Ranking nanobody variants against an Aerococcaceae carbonic anhydrase

This site on a carbonic anhydrase from Aerococcaceae posed a problem of mixed chemistry. Its helices, with neighbouring strands and loops, presented hydrophobic side chains among amides, hydroxyls and charges, so a binder had to cover nonpolar surface without leaving buried polar groups unpaired. Nothing here was measured: both the structures and the outcomes were computed predictions.

Target sequence: MKNLYKALKQFKKQDYKENKDLYESLSEIQTPHTLFVGCSDSRVSPERLLQAYPGEIFHIRNIANIVPPAGQSVKYASTTSAIEYAVEVLNVKNIIICGHSNCGGCAASINPPENIEELPYTSIWISQLESLRQQVSKELPDEDMTVKANRLEKLNVIQQLSNLMTYENIRDRVEKNQITLNGWHYSIGDGVISIFNEEENEFIEL

Starting nanobody (VHH): QVQLVESGGGLVQVGGSLRLSCVVSGSYNGPPAMGWYRQAPGKRREMVADIFNGDDTKYAGSVKGRFTISRDNAKKTSYLQMNNVKPEDTGVYYCRLYLMGGYWGQGTQVTVSS

Structure prediction before any mutation:
């Protein structure tokens, strides 16, 4: 805790002081341009990745960067209320689903740990990946777990893009070119972003 | 290219049953969510049923308890079972694949006769 309190004091002396006009302009209003759906993984930092200042990015952060489909919106209201707010109140122009390498949720779906029964809420949450796990098992029956998990990371991003399209308000805005949907895979060790191209059905390095 | 082809439409008597099929061709990843929509003469296209990953479903209130959406991921096929049909069910039925590109079939006509 002592080091965290020290960081807060340094924030006031450095970042706040250097960006005072920005923070004052944000005192009453936010106008983010982007909703970023990312993993809770500590290695995924949207502001660092996008070199963004406060006020630019509206966040959804959960295990395995999941967007529940509209049919499950009430069950997962913490995530779906953030989507609604970003779209209806803040009018974001971009939605990004950002998966990443070495994703713990994808790995646990491929190879559940022996103590998975001690994680009932995590189990419920990652069960949303089960049909993708089955697809990976059919596509890559002889590959090791690491290769399977990497494939699942990318399939998951594609599924969450599809789930976004099940929300009528998002679908209408996409069709009117008022919002973009974007699927990314972040290779943490390489610092590389790959972008999903739906026409080519591939992730393409940036 | 992703393409959707509906089949199974036709004439059906009030209270009867009909099964619509939608076959998806082309290259895409995962089992994306799929839907069925309909358009009655002079009206806007409306959602009828959605099936999500994990096979959860959602229905328009006007068809709940009468229509059932299902799918076979191995055959890349979605089905709409229409039971106890009513005159207001008349229209062109479209299947949809929920990908960013907005993929629809060409539609299949369903006509409910009294």
């Amino acid at each position: 805790m002592k080091n965290l309190y020290k960081a807060l004091k340094q924030f006031k002396k450095q970042d706040y002081k250097e960006n005072k006009d920005l923070y004052e302009s944000l005192s009453e209003i936010q106008t983010p341009h982007t909703l970023f759906v990312g993993c809770s993984d500590s290695r995924v930092s949207p502001e660092r990745l996008l070199q963004a200042y406060p006020g630019e990015i509206f966040h959804i952060r959960n295990i395995a960067n999941i967007v529940p489909p509209a049919g499950q919106s009430v069950k997962y209201a913490s995530t779906t209320s953030a989507i609604e707010y970003a779209v209806e109140v803040l009018n974001v122009k971009n939605i990004i689903i950002c998966g990443h390498s070495n994703c713990g949720g994808c790995a646990a779906s491929i190879n559940p740990p022996e103590n998975i029964e001690e994680l009932p809420y995590t189990s419920i949450w990652i069960s949303q990946l089960e049909s993708l796990r089955q697809q990976v098992s059919k596509e890559l029956p002889d590959e090791d777990m690491t290769v399977k998990a990497n494939r699942l990371e990318k399939l998951n991003v594609i599924q969450q893009l599809s789930n976004l399209m099940t929300y009528e308000n998002i679908r209408d805005r996409v069709e009117k070119n008022q919002i973009t949907l974007n699927g990314w895979h972040y290779s943490i060790g390489d610092g590389v972003i790959s972008i999903f191209n739906e026409e080519e059905n591939e992730f393409i390095e940036l | 290219q992703v393409q959707l082809v509906e089949s199974g439409g036709g004439l059906v008597q009030v209270g009867g049953s009909l099964r619509l099929s939608c076959v998806v061709s082309g290259s895409y990843n995962g089992p994306p969510a799929m839907g069925w929509y309909r358009q009655a003469p002079g009206k806007r296209r409306e959602m009828v049923a959605d099936i999500f990953n994990g096979d959860d479903t959602k229905y328009a209130g006007s068809v709940k308890g009468r229509f059932t959406i299902s799918r076979d991921n191995a055959k890349k096929t979605s089905y709409l079972q229409m039971n106890n049909v009513k005159p207001e069910d008349t229209g062109v039925y479209y299947c949809r694949l929920y990908l960013m590109g907005g993929y629809w079939g060409q539609g299949t006509q369903v006509t409910v006769s009294s």

Numbering runs sequentially along each chain rather than by an antibody scheme. In the starting model, the binder's CDR1 lay by target Gln135, Leu155 and Ile158, and CDR2 reached the target loop from Pro69 to Gln72. CDR3 stretched from target Arg171 to Glu198. Each candidate was built on, and compared with, the current lead, initially this starting design.

The first candidate had phenylalanine in place of both Tyr28 and Tyr103, and predicted target engagement was reduced. Position 28 only grazed target Asn201 with either ring, whereas position 103 lost its hydrogen bond to target Glu198. That missing hydroxyl was a plausible cause, though the mutations were not separated.

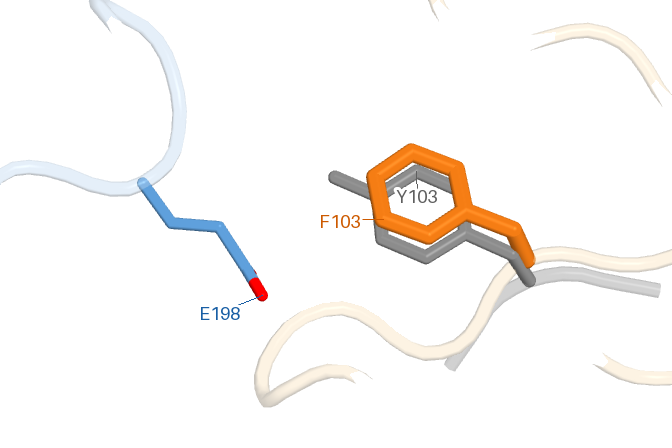
Phenylalanine in place of Tyr103 beside target Glu198, with the old side chain gray, the new one orange and target residues blue. Here and below, any dashes link polar atoms that lie close in one sampled model; the text counts only contacts that most of the models share.

Leucine in place of Met100 was predicted to destabilize the complex. This CDR3 methionine lay against target Leu161, Leu181, Phe196 and Glu198. Leucine kept the backbone hydrogen bond to Glu198 and most of the packing but lost Phe196, probably because its branched side chain had less reach.

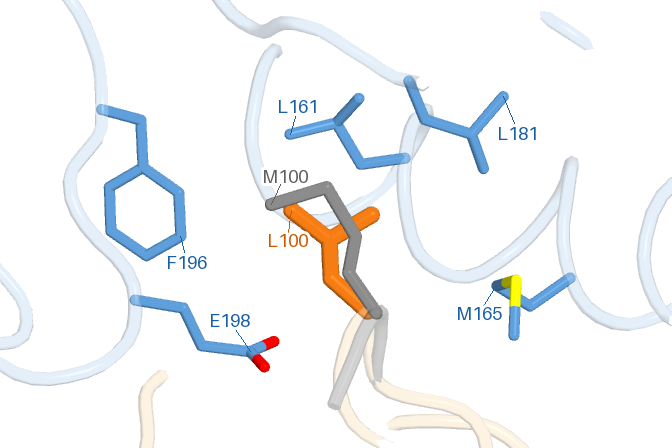
Leucine in place of Met100, with target Leu161, Leu181, Phe196 and Glu198.

Modeling suggested that, with serine in place of Gly30 and tryptophan in place of Tyr98, the binder lost much of its affinity. The glycine backbone had hydrogen-bonded to target Gln135, and the tyrosine had rested against target Met165, Thr166 and Arg171. The larger indole may have fitted poorly, but no reliable pose emerged to show this.

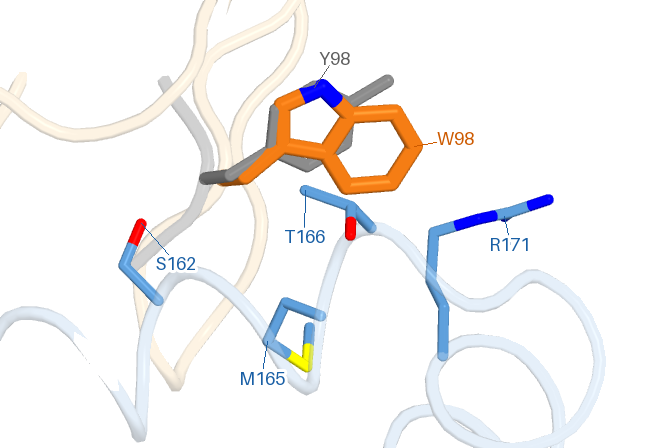
Tryptophan in place of Tyr98, with target Ser162, Met165, Thr166 and Arg171.

The mutant with glutamine in place of Gly30 and tyrosine in place of Met100 was expected to bind far less avidly than the current lead. Both mutations added bulk where the binder's backbone had bonded to the target, at Gln135 and Glu198 respectively. Crowding was conceivable, but the placement was too uncertain to blame either.

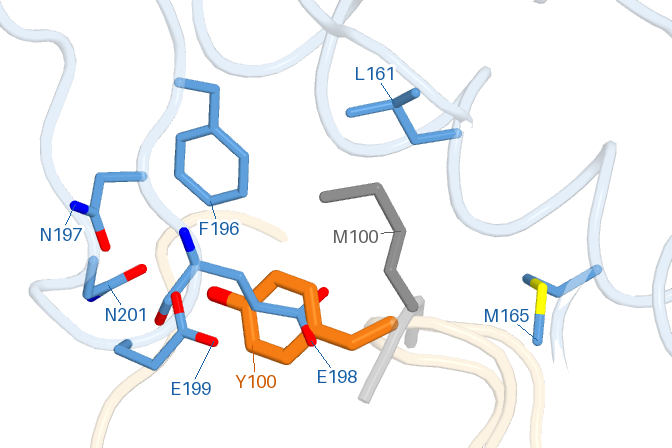
Tyrosine in place of Met100, overlaid on the earlier pose, near target Leu161, Met165, Phe196 and Glu198.

With serine in place of Pro31 and lysine in place of Pro32, computed engagement fell sharply. These CDR1 prolines had only brushed the target, around Gln135 and Ser162, and the variant had no dependable pose, so contacts explained little. Proline restricts the backbone, and the pair may have held the loop in shape.

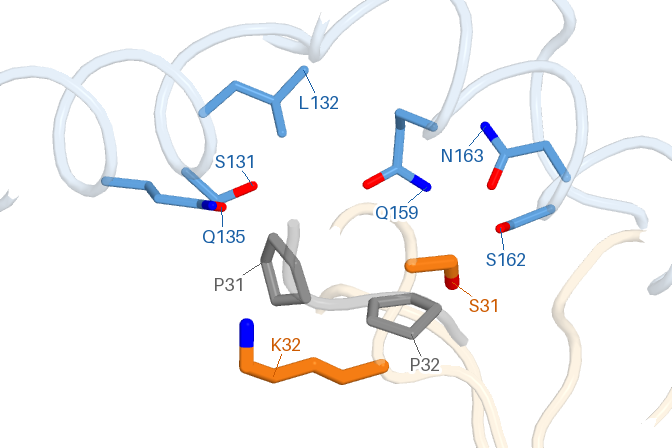
Serine and lysine in place of Pro31 and Pro32, near target Ser131, Leu132, Gln135 and Ser162.

Leucine in place of Asn29, together with valine in place of Gly30, greatly stabilized the modelled complex. The asparagine had hydrogen-bonded to target Arg151 and Asn201. Leucine gave up those bonds, lay against target Ile158 and Asn201, and took over the glycine's backbone bond to target Gln135. Valine settled among target Leu132, Leu155, Ile158 and Gln159, where glycine had offered no side chain.

Burying this largely hydrophobic helical surface probably outweighed the losses, which included binder Met100's contact with target Phe196 and binder Tyr103's bond to target Glu198. Both mutations were carried forward in the new lead.

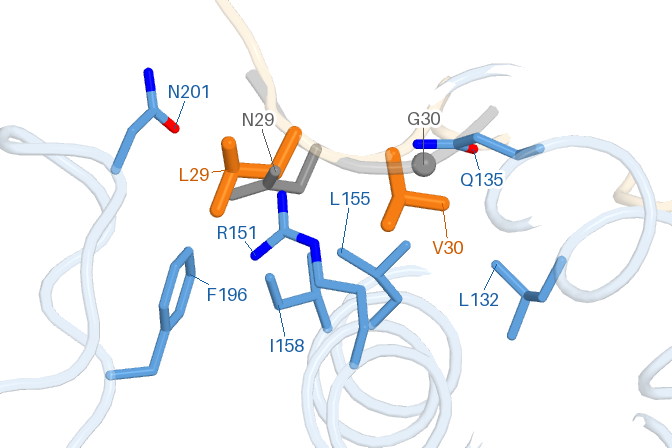
Leucine and valine in place of Asn29 and Gly30, with target Leu132, Gln135, Arg151, Leu155, Ile158 and Asn201.

With leucine in place of Asp56, modeling suggested that the binder retained about the same affinity. This CDR2 position exchanged a hydrogen bond to target Gln72 for packing against the same residue, apparently an even trade. The current lead kept its aspartate.

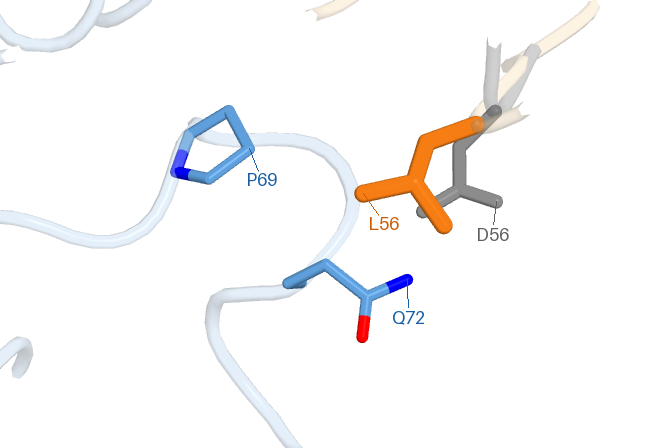
Leucine in place of Asp56, with target Pro69 and Gln72.

The candidate with aspartate in place of Arg96 was expected to bind much less avidly. The CDR3 arginine had lain against target Arg171, despite their like charges, and formed a salt bridge with target Glu175. No trustworthy pose resulted, but a short acidic side chain would presumably forfeit that bridge and might repel the glutamate.

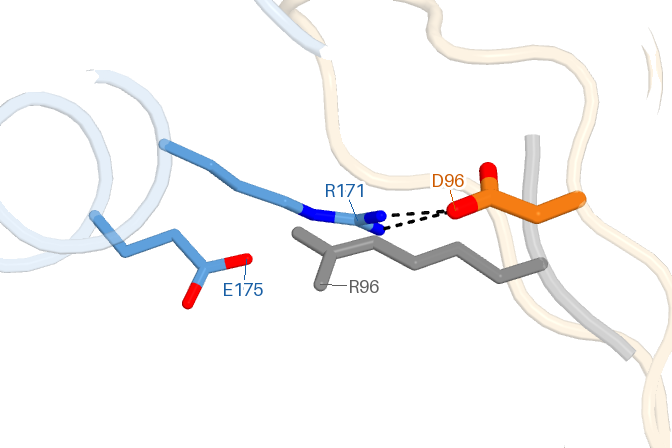
Aspartate in place of Arg96, with target Arg171 and Glu175.

The effect of tyrosine in place of Phe52 and isoleucine in place of Tyr98 was a large drop in predicted engagement. The pose shifted: binder residue 52 left target Pro69 and Gly71 for Met165, while residue 98 exchanged its helix contacts for a backbone bond to target Glu198. CDR2 also lost hydrogen bonds to target Gln159 and Gln72. Gains such as a salt bridge from binder Lys58 to target Glu168 evidently did not compensate.

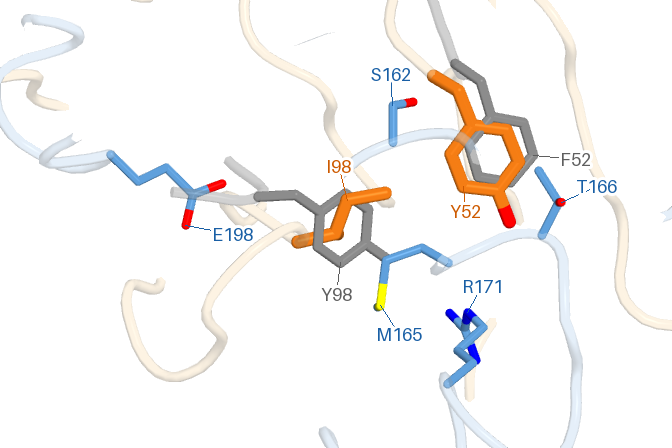
Tyrosine and isoleucine in place of Phe52 and Tyr98, with the old binder overlaid on the new pose, near target Met165, Thr166, Arg171 and Glu198.

Serine in place of Leu29 with alanine in place of Gly54 strongly destabilized the computed complex. Serine hydrogen-bonded to target Asn201 but lost leucine's packing against target Ile158. Position 54 lost a marginal contact with target Ser131, and binder Tyr98 came away from target Thr166. Reduced hydrophobic burial was a reasonable explanation, although alanine could also have strained CDR2.

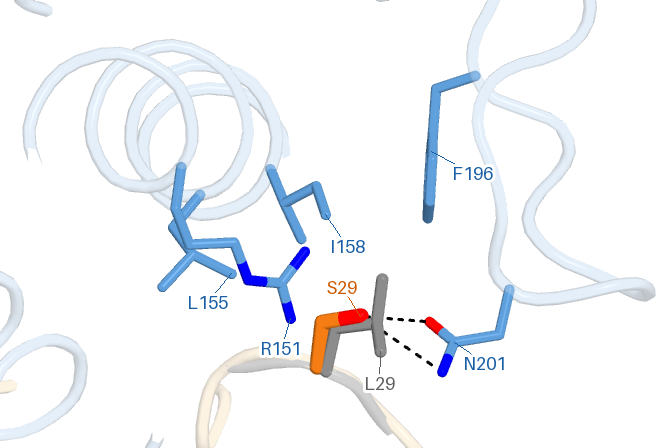
Serine in place of Leu29, with target Leu155, Ile158 and Asn201.

Modeling indicated that asparagine in place of Pro31 and proline in place of Gly101 cost the binder affinity. Position 31 remained peripheral. The new proline touched target Glu198, but the backbone bonds to that residue from binder positions 100 and 101 disappeared. Proline lacks an amide hydrogen and constrains its neighbours, which could explain the loss.

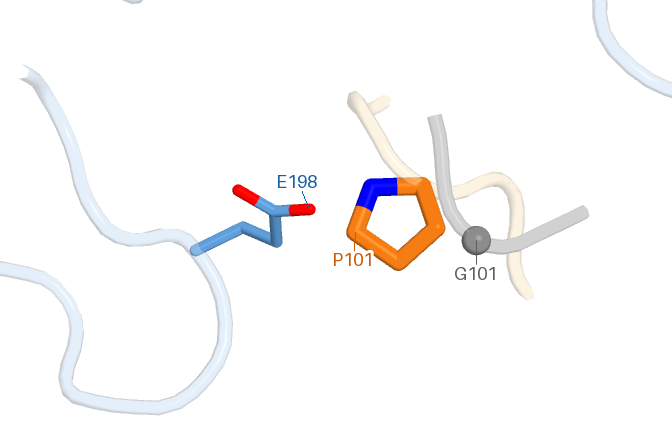
Proline in place of Gly101, with target Glu198.

The mutant with tyrosine in place of Lys58 and leucine in place of Met100 was expected to bind more avidly than the current lead. The lysine had made no persistent contact, whereas tyrosine lay against target Gly71. Leucine exchanged target Leu161 for Met165 while keeping Leu181 and Glu198.

Leucine alone had fared worse earlier, but the contact it lost then, with target Phe196, was already absent here. It may therefore have become harmless, or the tyrosine may have covered its cost. Both mutations were carried forward.

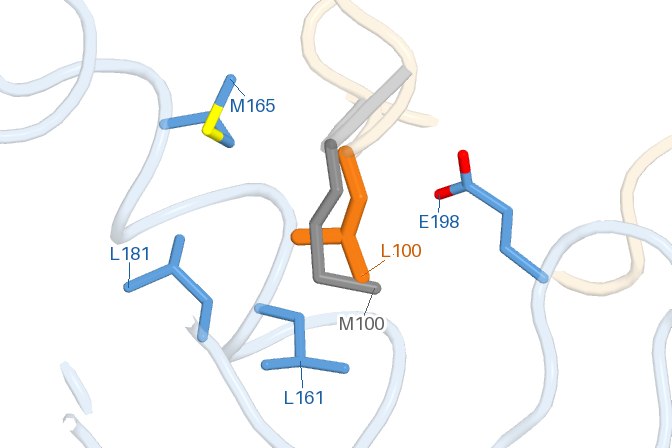
Leucine in place of Met100, with target Leu161, Met165, Leu181 and Glu198.

Threonine in place of both Pro31 and Asp56 reduced predicted engagement. Position 31 lost its faint contact with target Gln135, and position 56 no longer hydrogen-bonded to target Gln72. Unlike leucine, threonine offered little packing in return, though a looser CDR1 could also have contributed.

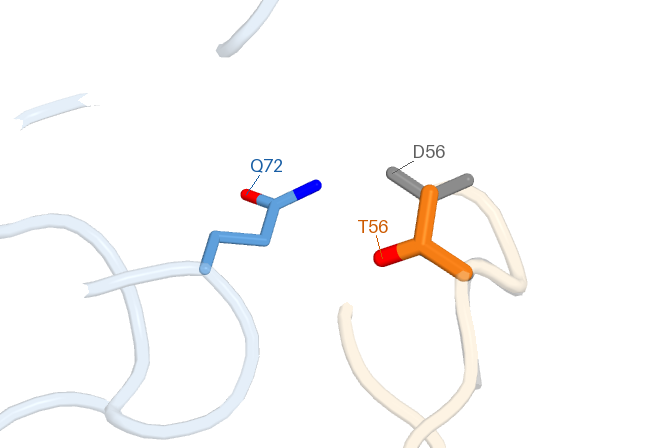
Threonine in place of Asp56, with target Gln72.

Valine in place of Ala33 and tryptophan in place of Tyr58 were predicted to destabilize the complex severely. The alanine backbone had bonded to target Ser162, and the tyrosine had covered target Gly71. Either larger side chain might have disturbed the fit, but the variant could not be placed with confidence.

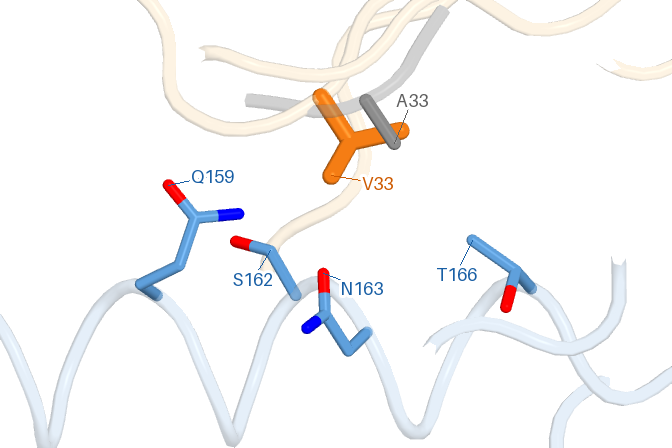
Valine in place of Ala33, with target Gln159, Ser162, Asn163 and Thr166.

Given threonine in place of Tyr28 and serine in place of Tyr58, the binder lost affinity in the model. Position 28 still only skimmed target Asn201, while serine scarcely reached target Gly71. Binder Ser27 lost its bonds to target Asn201 and binder Val30 its contact with target Gln159, although binder Tyr103 regained its bond to target Glu198. The cost could have arisen in either loop.

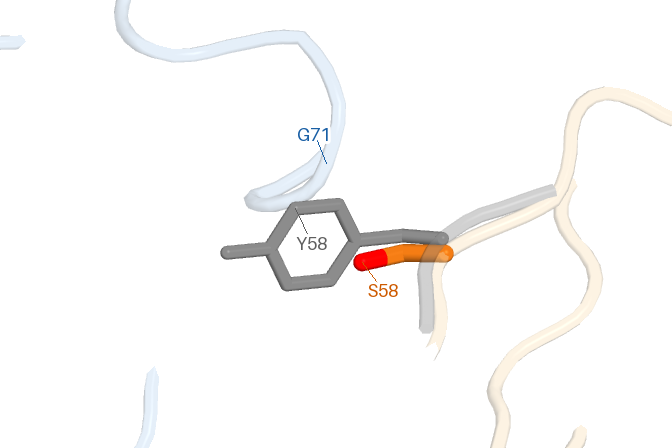
Serine in place of Tyr58, with target Gly71.

The candidate with glutamine in place of Tyr98 was expected to bind far less avidly. Tyrosine had combined a backbone bond to target Ser162 with broad packing across target Met165, Thr166 and Arg171. This single mutation left no credible pose, suggesting that a flexible amide could not stand in for the ring.

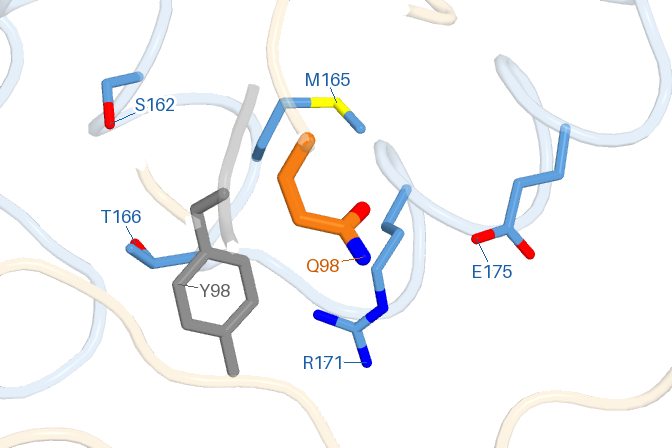
Glutamine in place of Tyr98, with target Ser162, Met165, Thr166 and Arg171.

Tyrosine in place of Phe52, on its own, improved predicted engagement. The ring kept its contacts with target Pro69, Gly71 and Thr166 and added a hydrogen bond to the Gly71 backbone, presumably through the new hydroxyl. The mutation was kept. Its earlier poor showing therefore probably reflected the accompanying isoleucine at binder position 98, although the backgrounds differed.

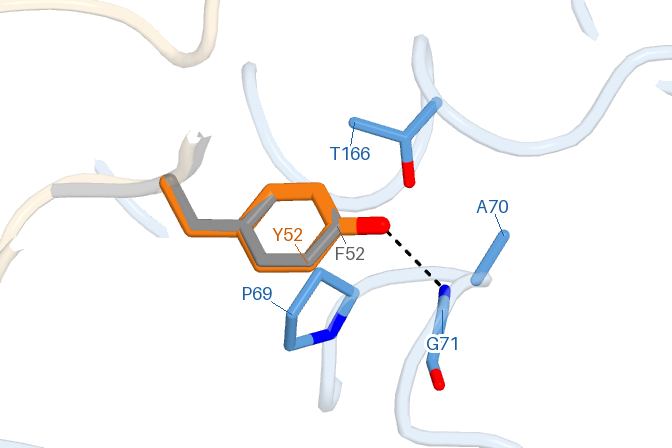
Tyrosine in place of Phe52, with target Pro69, Ala70, Gly71 and Thr166.

That candidate was the best overall, ranking far above the start with a confidently predicted interface. It differed from the starting binder by carrying Leu29, Val30, Tyr52, Tyr58 and Leu100.

Final sequence: QVQLVESGGGLVQVGGSLRLSCVVSGSYLVPPAMGWYRQAPGKRREMVADIYNGDDTYYAGSVKGRFTISRDNAKKTSYLQMNNVKPEDTGVYYCRLYLLGGYWGQGTQVTVSS

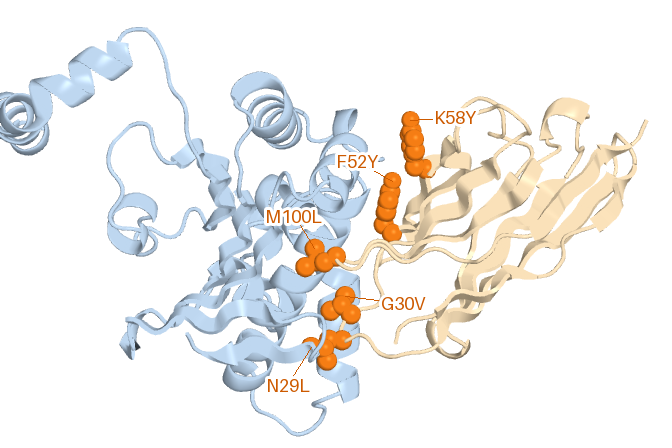
The whole final complex, with the target pale blue, the binder pale orange and the side chains that differ from the start as orange spheres.

For this target, the predictions favored aliphatic side chains at binder positions 29 and 30, covering the helical patch around target Leu132, Leu155 and Ile158. They favored tyrosine at binder position 98, across target Met165, Thr166 and Arg171, and at position 52, where it could both pack and hydrogen-bond at target Gly71. Binder Tyr58 and Leu100 were favored as a pair. Around these, the preferred binder kept Arg96 paired with target Glu175 and the backbone of residues 100 and 101 bonded to target Glu198, while position 56 accepted aspartate or leucine.

The clearest things to avoid in the binder were charge reversal at 96 and replacement of Tyr98. Candidates that removed the CDR1 prolines, put serine at 29 or 58, enlarged Ala33 or placed proline at 101 also ranked lower, but each carried paired mutations, so those warnings were less certain.